# Editing a nanobody against a bacterial YgjP-like protein

The starting design is a nanobody lying along a helix of its target, a bacterial YgjP-like metallopeptidase domain-containing protein. All structures and binding effects here are computed predictions, not measurements.

Target sequence: MLEYGKFKIECVKKRVKYLRLKITLTGDIKLITPLNATKFQIDSFIKSHIEWIEKTLLKIPKSDPNLVKFLGKSYKIKISNEFKFSGEYIFTPNLQTLNNYANETLKELINQYIAIYSPKIGKSINAIRIKNMTTRWGSCNSKKGYLNFSTQLIQRDKRFIEYVVLHELAHLIYPHHQKQFYDFILSLMPDFKDRLNL

Starting nanobody: QVQLQESGGGLVQPGGSLRLSCAASGSIFRLSVMGWYRQVPGKERELVATIPRFGFPYFADSARGRFTISRGNAKNTVYLQMNNLKPEDTAVYYCWSYDWRLGFKHTWGQGTQVTVSS

Predicted starting complex, target first:
């Protein structure tokens, strides 16, 4: 773990050619370095990107590390023989039970939203994957008809998740982020801009 | 291949209620999403409601507050309770299902007529 002023940066050495800086959806800063990268190279690279780090982190919602987010609401966890939601608590026998419930709930929501919007897209979907994506909420390979969604989406409000699903479906038609793409989304979801911060 | 069979349509006065039923057969278990669409002559089919295996129902604006949807997962059945029916609810109602394990295809029933007239 490297420290640069207020920033804590995890340095990961890999068999790669270039240094690369990543910021996760939750604000964790990672530097991927070549195995032979010098301390000077690492220091110079990070310092040259400090403004980018600051601007990127400002866009990430602040989180409370003592709370778990589920569908846009924050909960405290209590260990119990039962699994249930009650008030501001999620009761669970262990974290694995909670994670399984979260993953299954997200799968059901994504499938429901795909079912609603896919007839309006008119393109084939060949695979849907839900996986731990740390830098994006979703992705689309429009040539292969593959959609990917981050498991971290379960933390966001249902209306935001619905937007992300429509967003990736729309890439089957418009594999870009130009005006046509957003006009298409607007035609199907007039309030999409209201959902971006949910 | 999934086959869907609707029942419960009919004639009702404005303000009345109907309960539609749909049973899935010929499919291997665990349909992910089921629901209802409707079609007025001369118009496209429109969504009424969806319900996943577990989780949250979804309603079109025209149905929200007046209709409820439920499902019996053990029997792969879905029910649409329609209350306070209006003449504009007159349509053919189609049971519908979608499961990504079935090749991302939408499956439709044959439809049941609902007529709301004074």
């Amino acid at each position: 773990m490297l420290e640069y002023g207020k920033f804590k940066i995890e340095c990961v050495k890999k068999r790669v050619k270039y240094l690369r800086l990543k910021i996760t959806l939750t604000g964790d800063i990672k530097l991927i370095t070549p195995l032979n990268a010098t301390k000077f190279q690492i220091d110079s690279f990070i310092k040259s990107h400090i403004e980018w780090i600051e601007k990127t982190l400002l866009k990430i919602p602040k989180s409370d590390p003592n709370l778990v987010k589920f569908l846009g609401k924050s909960y405290k966890i209590k260990i119990s023989n039962e699994f249930k939601f009650s008030g501001e608590y999620i009761f669970t026998p262990n974290l694995q039970t909670l994670n399984n419930y979260a993953n299954e709930t997200l799968k059901e929501l994504i499938n429901q939203y795909i079912a609603i919007y896919s007839p309006k897209i008119g393109k084939s979907i060949n695979a849907i994957r839900i996986k731990n994506m740390t830098t994006r909420w979703g992705s689309c390979n429009s040539k292969k008809g593959y959609l990917n969604f981050s498991t971290q989406l379960i933390q966001r409000d249902k209306r935001f998740i619905e937007y992300v699903v429509l967003h990736e479906l729309a890439h089957l038609i418009y594999p870009h982020h130009q005006k046509q793409f957003y006009d298409f989304i607007l035609s199907l979801m007039p309030d999409f801009k209201d959902r971006l911060n949910l | 291949q999934v086959q869907l069979q609707e029942s419960g349509g009919g004639l009702v006065q404005p303000g009345g209620s109907l309960r539609l039923s749909c049973a899935a057969s010929g499919s291997i278990f665990r349909l992910s999403v089921m629901g209802w669409y409707r079609q007025v002559p001369g118009k496209e089919r429109e969504l009424v409601a969806t319900i996943p295996r577990f989780g949250f129902p979804y309603f079109a604006d025209s149905a929200r507050g007046r209709f409820t949807i439920s499902r019996g997962n053990a029997k792969n059945t879905v029910y649409l309770q329609m209350n306070n029916l209006k003449p504009e609810d007159t349509a053919v109602y189609y049971c519908w299902s979608y499961d990504w394990r079935l090749g991302f295809k939408h499956t439709w029933g044959q439809g049941t007529q609902v007529t709301v007239s004074s």

Numbering is sequential along each chain, without an antibody scheme. The binder's CDR2 loop covers target E104, E108 and Q112 and reaches E162. Its CDR3 lays aromatic rings against target I114, A115 and the stretch from I125 to I128. Each candidate edits the best design so far, and edited positions always belong to the binder.

## R to Y at position 53, W to L at position 100

R53 makes a backbone hydrogen bond with target E108, while W100 touches target N111 and I128. For this candidate, predicted association is strongly disfavored relative to the start. No reliable pose emerges to explain why.

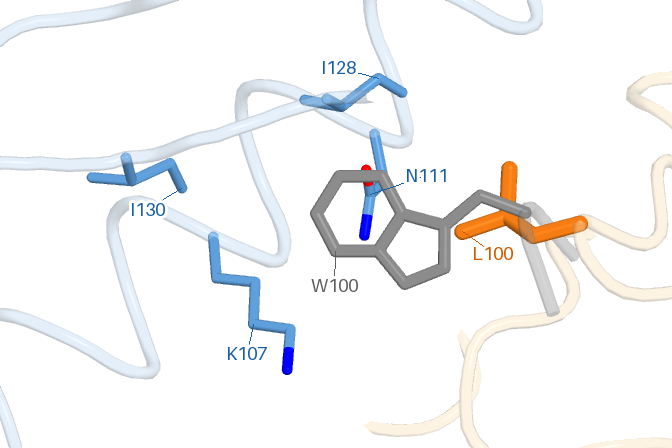
W (gray) to L (orange) at position 100, near target N111 and I128 (blue). These views use one predicted model apiece and draw its polar contacts as dashes; the description keeps to bonds found in a majority of the models.

## F to L at position 56, Y to Q at position 98

F56 rests against target L71 and K158, and Y98 against target I114 and A115. Predicted binding is much weaker than the start's. The pose is uncertain, but removing both rings plausibly costs nonpolar packing.

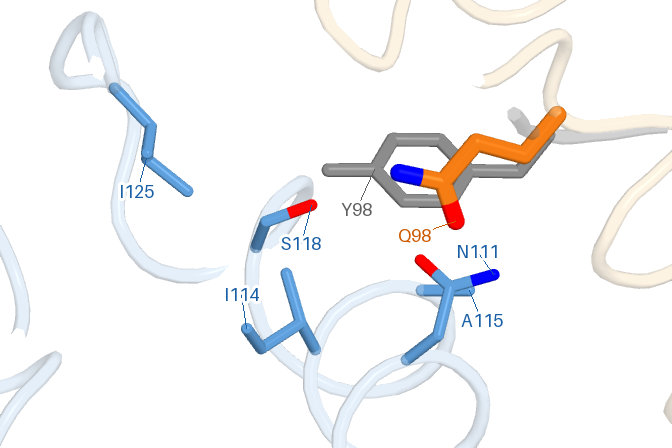
Y to Q at position 98, overlaid on the earlier pose near target I114 and A115.

## R to H at position 53, Y to Q at position 98

R53 meets target E108, and Y98 covers target I114 and A115. With these edits, predicted binding falls sharply. Placement is again unreliable; the recurring glutamine may be too polar for that patch.

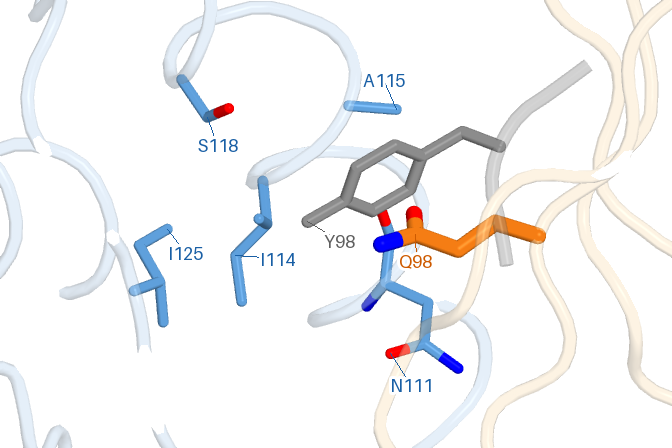
Y to Q at position 98, near target I114 and A115.

## S to H at position 32, T to V at position 50

S32 grazes target N111, and T50 hydrogen-bonds to target Q112. The computed effect on binding is strongly detrimental. No dependable pose results, though valine lacks threonine's bonding hydroxyl, a possible cause.

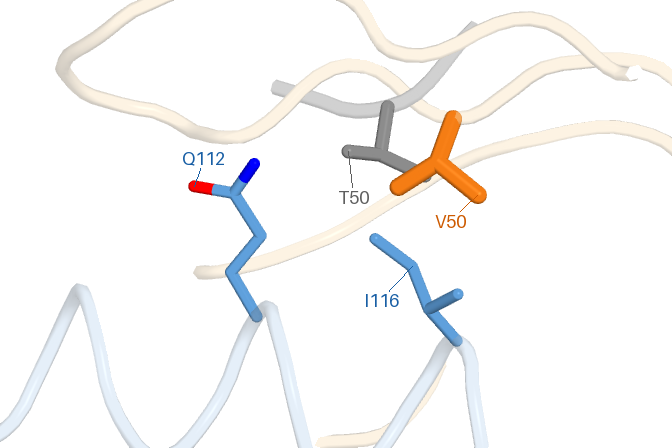
T to V at position 50, near target Q112 and I116.

## I to K at position 28, Y to F at position 98

I28, in CDR1, has no lasting target contact, whereas Y98 covers target I114 and A115. Predicted association is favored over the start, and both edits carry forward. F98 keeps those contacts, K28 stays free, and binder W100 leaves target I128. The contacts do not explain the gain.

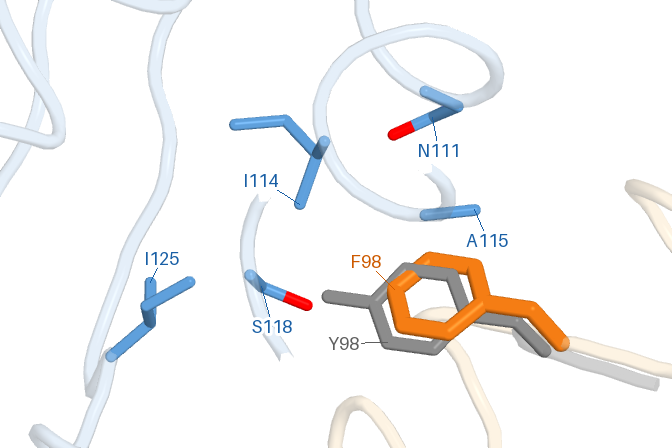
Y to F at position 98, near target I114 and A115.

## Y to F at position 58, F to I at position 98

Y58 touches target Y113 and I116 and hydrogen-bonds to E162; F98 covers target I114 and A115. Against the best design so far, predicted binding is much weaker. The pose is unresolved, but losing the hydroxyl at 58 or the ring at 98 could be responsible.

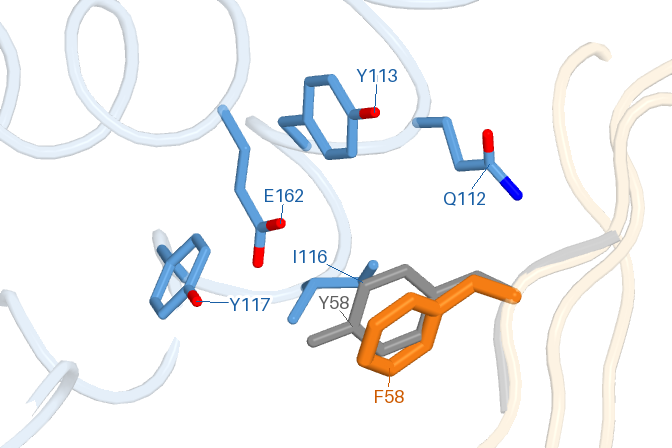
Y to F at position 58, overlaid on the earlier pose near target Y113 and E162.

## P to T at position 52, F to W at position 98

P52 leans on target Q112, and F98 on target I114 and A115. With these edits, predicted binding rises greatly, and both are kept. T52 hydrogen-bonds to target E108, and W98 additionally reaches target N111. Binder F54 gains a backbone bond with target E108, while F56 trades target K158 for T105 and L109. Both the new hydroxyl and the broader ring may help.

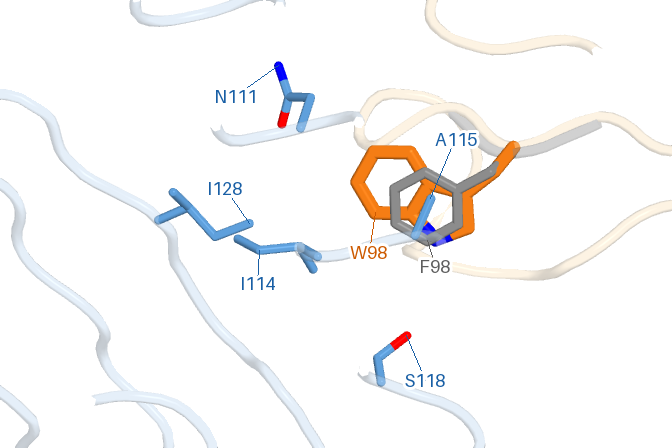
F to W at position 98, near target N111, I114 and A115.

## T to F at position 52, R to I at 53, F to N at 56, W to Y at 98

T52 bonds to target E108, R53 now forms salt bridges with target E104 and E108, and F56 and W98 lie against the helix. The predicted effect is strongly detrimental. With no trustworthy pose, lost charge pairing and packing are only suspected causes.

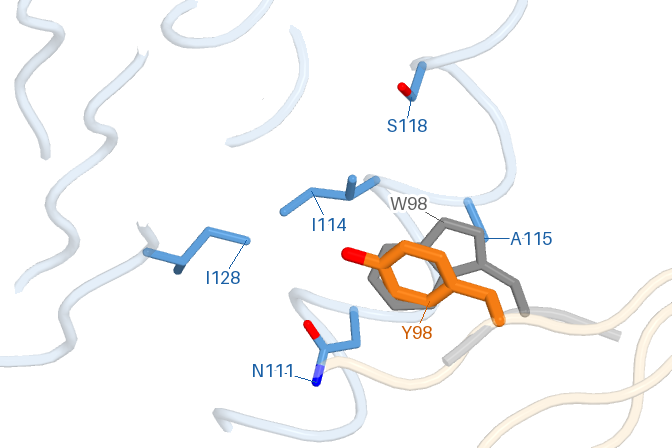
W to Y at position 98, near target N111 and I114.

## I to L at position 51, R to Y at 53, Y to V at 58, F to G at 104

I51 grazes target Q112, R53 and Y58 engage target glutamates, and F104 spans target I125 to I128. Predicted association is disfavored relative to the best design so far. L51 changes little, but Y53 loses the salt bridges, V58 loses target E162, and G104 disengages; any of these losses could contribute.

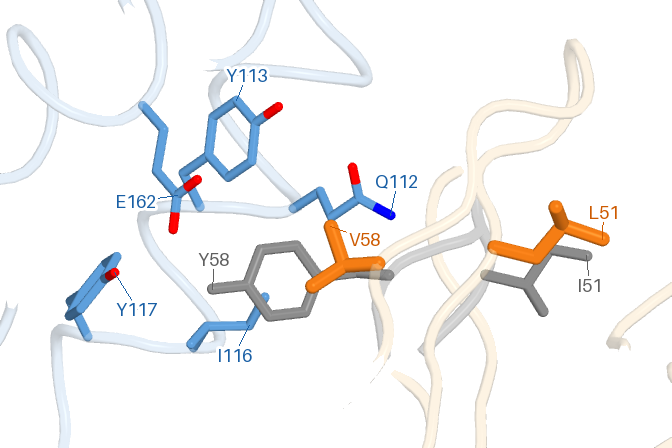
Y to V at position 58 and I to L at 51, near target Q112 and E162.

## W to Y at position 96, F to V at position 104

W96 touches target A115, and F104 spans target I125 to I128. Predicted binding is much weaker. Y96 loses steady contact and V104 retains only target I125, suggesting that both fall short of their partners.

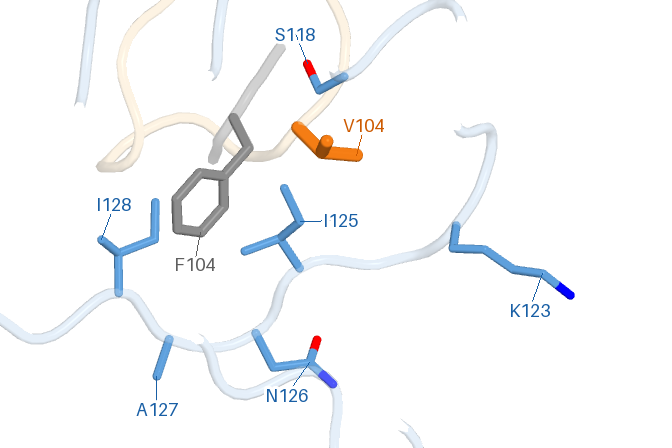
F to V at position 104, near target I125 and I128.

## T to L at position 50, R to W at 53, F to Y at 56, W to Q at 98

T50 bonds to target Q112, R53 pairs with target glutamates, and F56 and W98 cover the helix. With these edits, predicted binding drops steeply. Y56 preserves its packing, but L50 loses the hydrogen bond, W53 loses the salt bridges, and Q98 makes only a backbone bond with target N111. Binder Y58 also releases target E162. The losses probably accumulate.

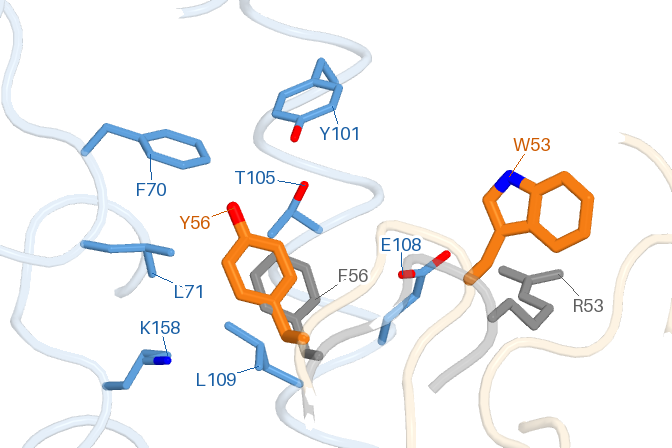
F to Y at position 56 and R to W at 53, near target E108 and L109.

## F to N at position 56, W to F at position 98

F56 contacts target T105 and L109, and W98 contacts target N111, I114 and A115. The modelled effect is detrimental. N56 keeps only its backbone bond with target Q112, F98 misses target N111, and binder T52 and F54 lose their bonds to target E108. Reduced packing may loosen CDR2.

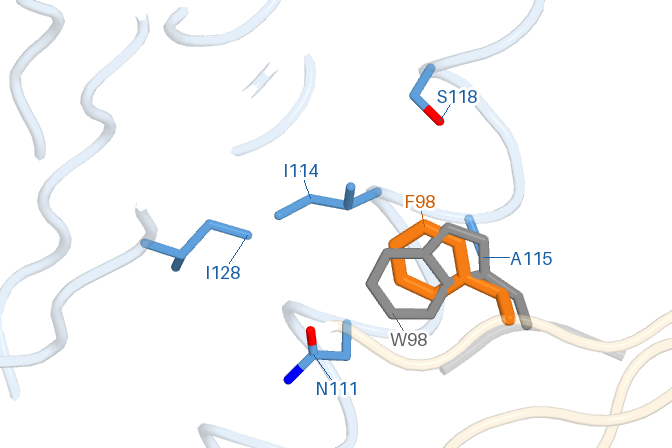
W to F at position 98, near target N111 and I114.

## Y to F at position 58, F to S at position 104

Y58 bonds to target E162, and F104 covers target I125 to I128. Predicted association is strongly disfavored. F58 still touches target Y113 and I116 but cannot make that bond, and S104 merely brushes target I125. Either loss may matter.

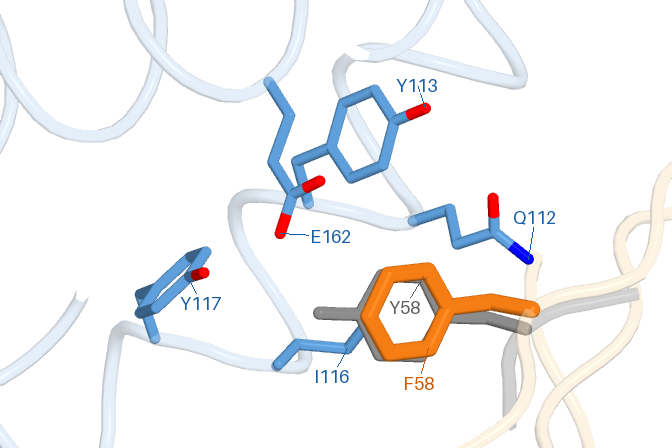
Y to F at position 58, near target I116 and E162.

## V to S at position 33, T to N at 52, F to L at 54 and 104

V33 touches target Q112, T52 and F54 bond to target E108, and F104 covers target I125 to I128. Against the best design so far, predicted binding is stronger, and all the edits carry forward.

S33 scarcely touches target Q112, which N52 now hydrogen-bonds. L54 keeps its packing, and L104 holds target I125 and I128. Target E108 loses backbone bonds with binder positions 53 and 54 but gains a bond from binder S32. This rearranged polar network may explain the improvement.

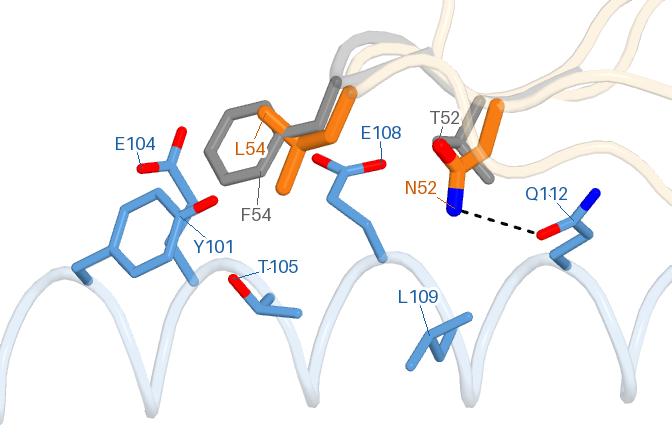
F to L at position 54 and T to N at 52, near target E108 and Q112.

## N to I at position 52, W to P at position 100

N52 bonds to target Q112, and W100 covers target K107, E108 and N111. With these edits, predicted binding falls sharply. I52 packs without hydrogen bonding, P100 retains only target N111, and binder L104 leaves target I128. Proline may also distort CDR3.

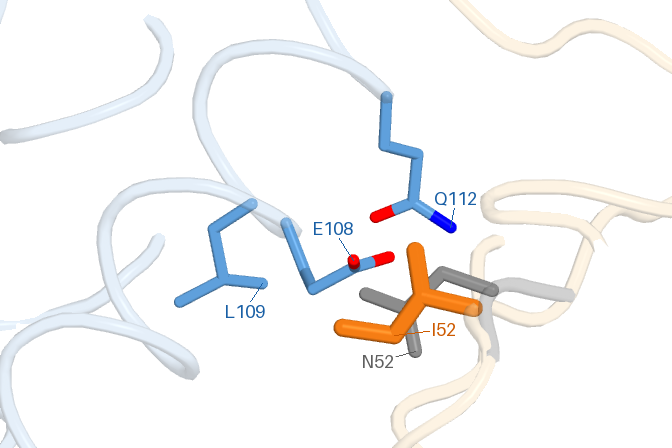
N to I at position 52, near target E108, L109 and Q112.

## L to F at position 54, W to Y at 98, L to R at 104, H to Y at 106

L54 and W98 lie along the helix, L104 meets target I125 and I128, and H106 meets target A115 and P119. The predicted effect is about neutral, and the edits are not kept. Y98 loses target I114, F54 adds target Y101, and R104 and Y106 bond to the target backbone at I125 and A115, respectively. Gains may offset losses.

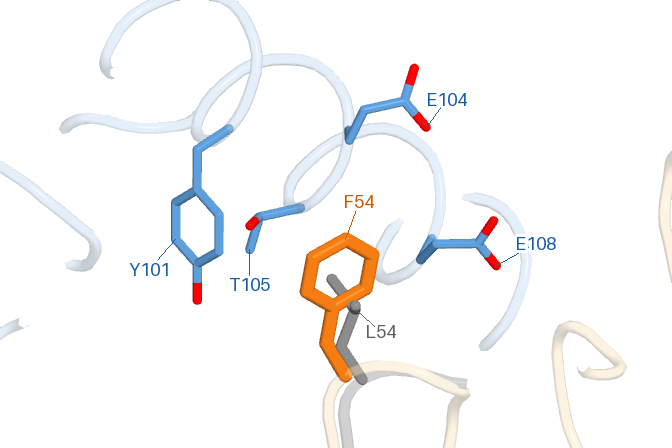
L to F at position 54, near target Y101 and T105.

## S to V at position 33, T to L at 50, F to L at 56, Y to W at 58

S33 grazes target Q112, T50 bonds to it, F56 nestles against target L71 and L109, and Y58 bonds to target E162. Predicted association is disfavored. V33 gains packing, but apparently too little to repay the hydrogen bonds lost at 50 and 58 and the packing lost at 56.

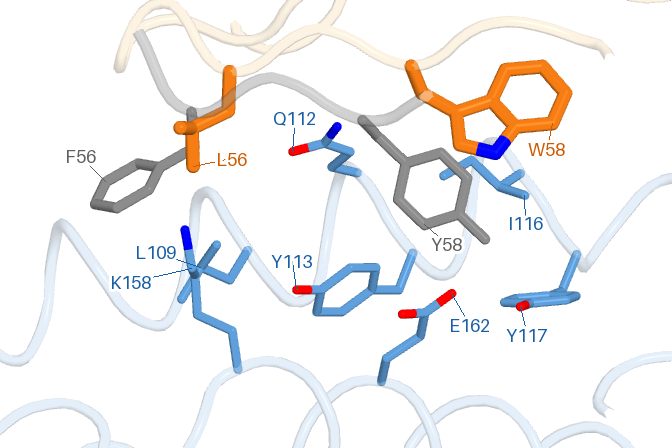
F to L at position 56 and Y to W at 58, near target L109 and E162.

## N to T at position 52, L to F at 54, W to Y at 98, L to G at 104

N52 bonds to target Q112, L54 and W98 cover the helix, and L104 touches target I125 and I128. Predicted binding is weaker. T52 makes no hydrogen bond and G104 disengages. Because F54 and Y98 also appear in the neutral candidate, the differences at 52, 104 and 106 likely account for the decline.

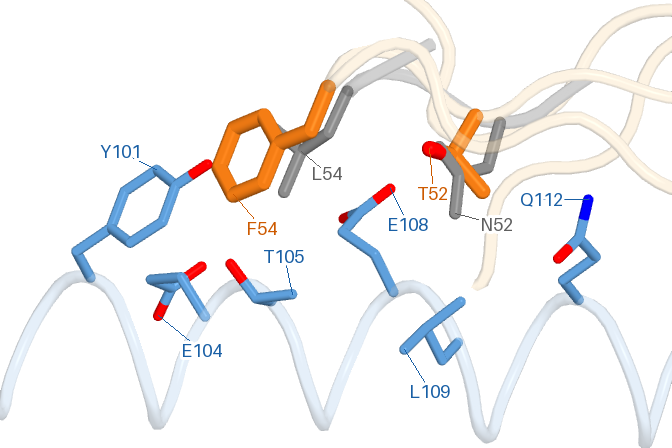
L to F at position 54 and N to T at 52, near target E108 and Q112.

## What this target wants from a binder

The best design overall combines K28, S33, N52, L54, W98 and L104. Its interface is confidently modelled, and its predicted binding is far better than the start's.

Final sequence: QVQLQESGGGLVQPGGSLRLSCAASGSKFRLSSMGWYRQVPGKERELVATINRLGFPYFADSARGRFTISRGNAKNTVYLQMNNLKPEDTAVYYCWSWDWRLGLKHTWGQGTQVTVSS

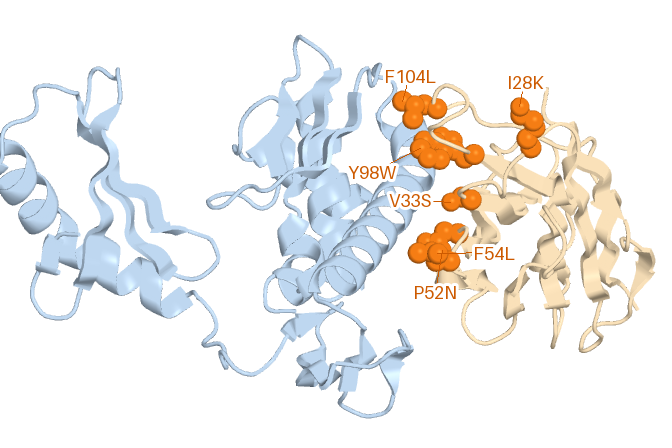
The final complex, with the target pale blue, the binder pale orange and changed side chains as orange spheres.

In CDR2, the predictions favor polar partners for the target's polar groups: T50 and N52 for target Q112, positive R53 for target E104 and E108, and the Y58 hydroxyl for target E162. Beside these, they favor a nonpolar residue at 54 and a ring at 56.

In CDR3, they favor tryptophans at 96, 98 and 100 to cover the helix, and a side chain at 104 long enough to reach target I128, which need not be aromatic.

They disfavor removing the CDR2 hydrogen bonds or charge, placing glutamine at 98, and shrinking 104 to valine, serine or glycine. Since every candidate combines edits, these individual preferences remain inferences.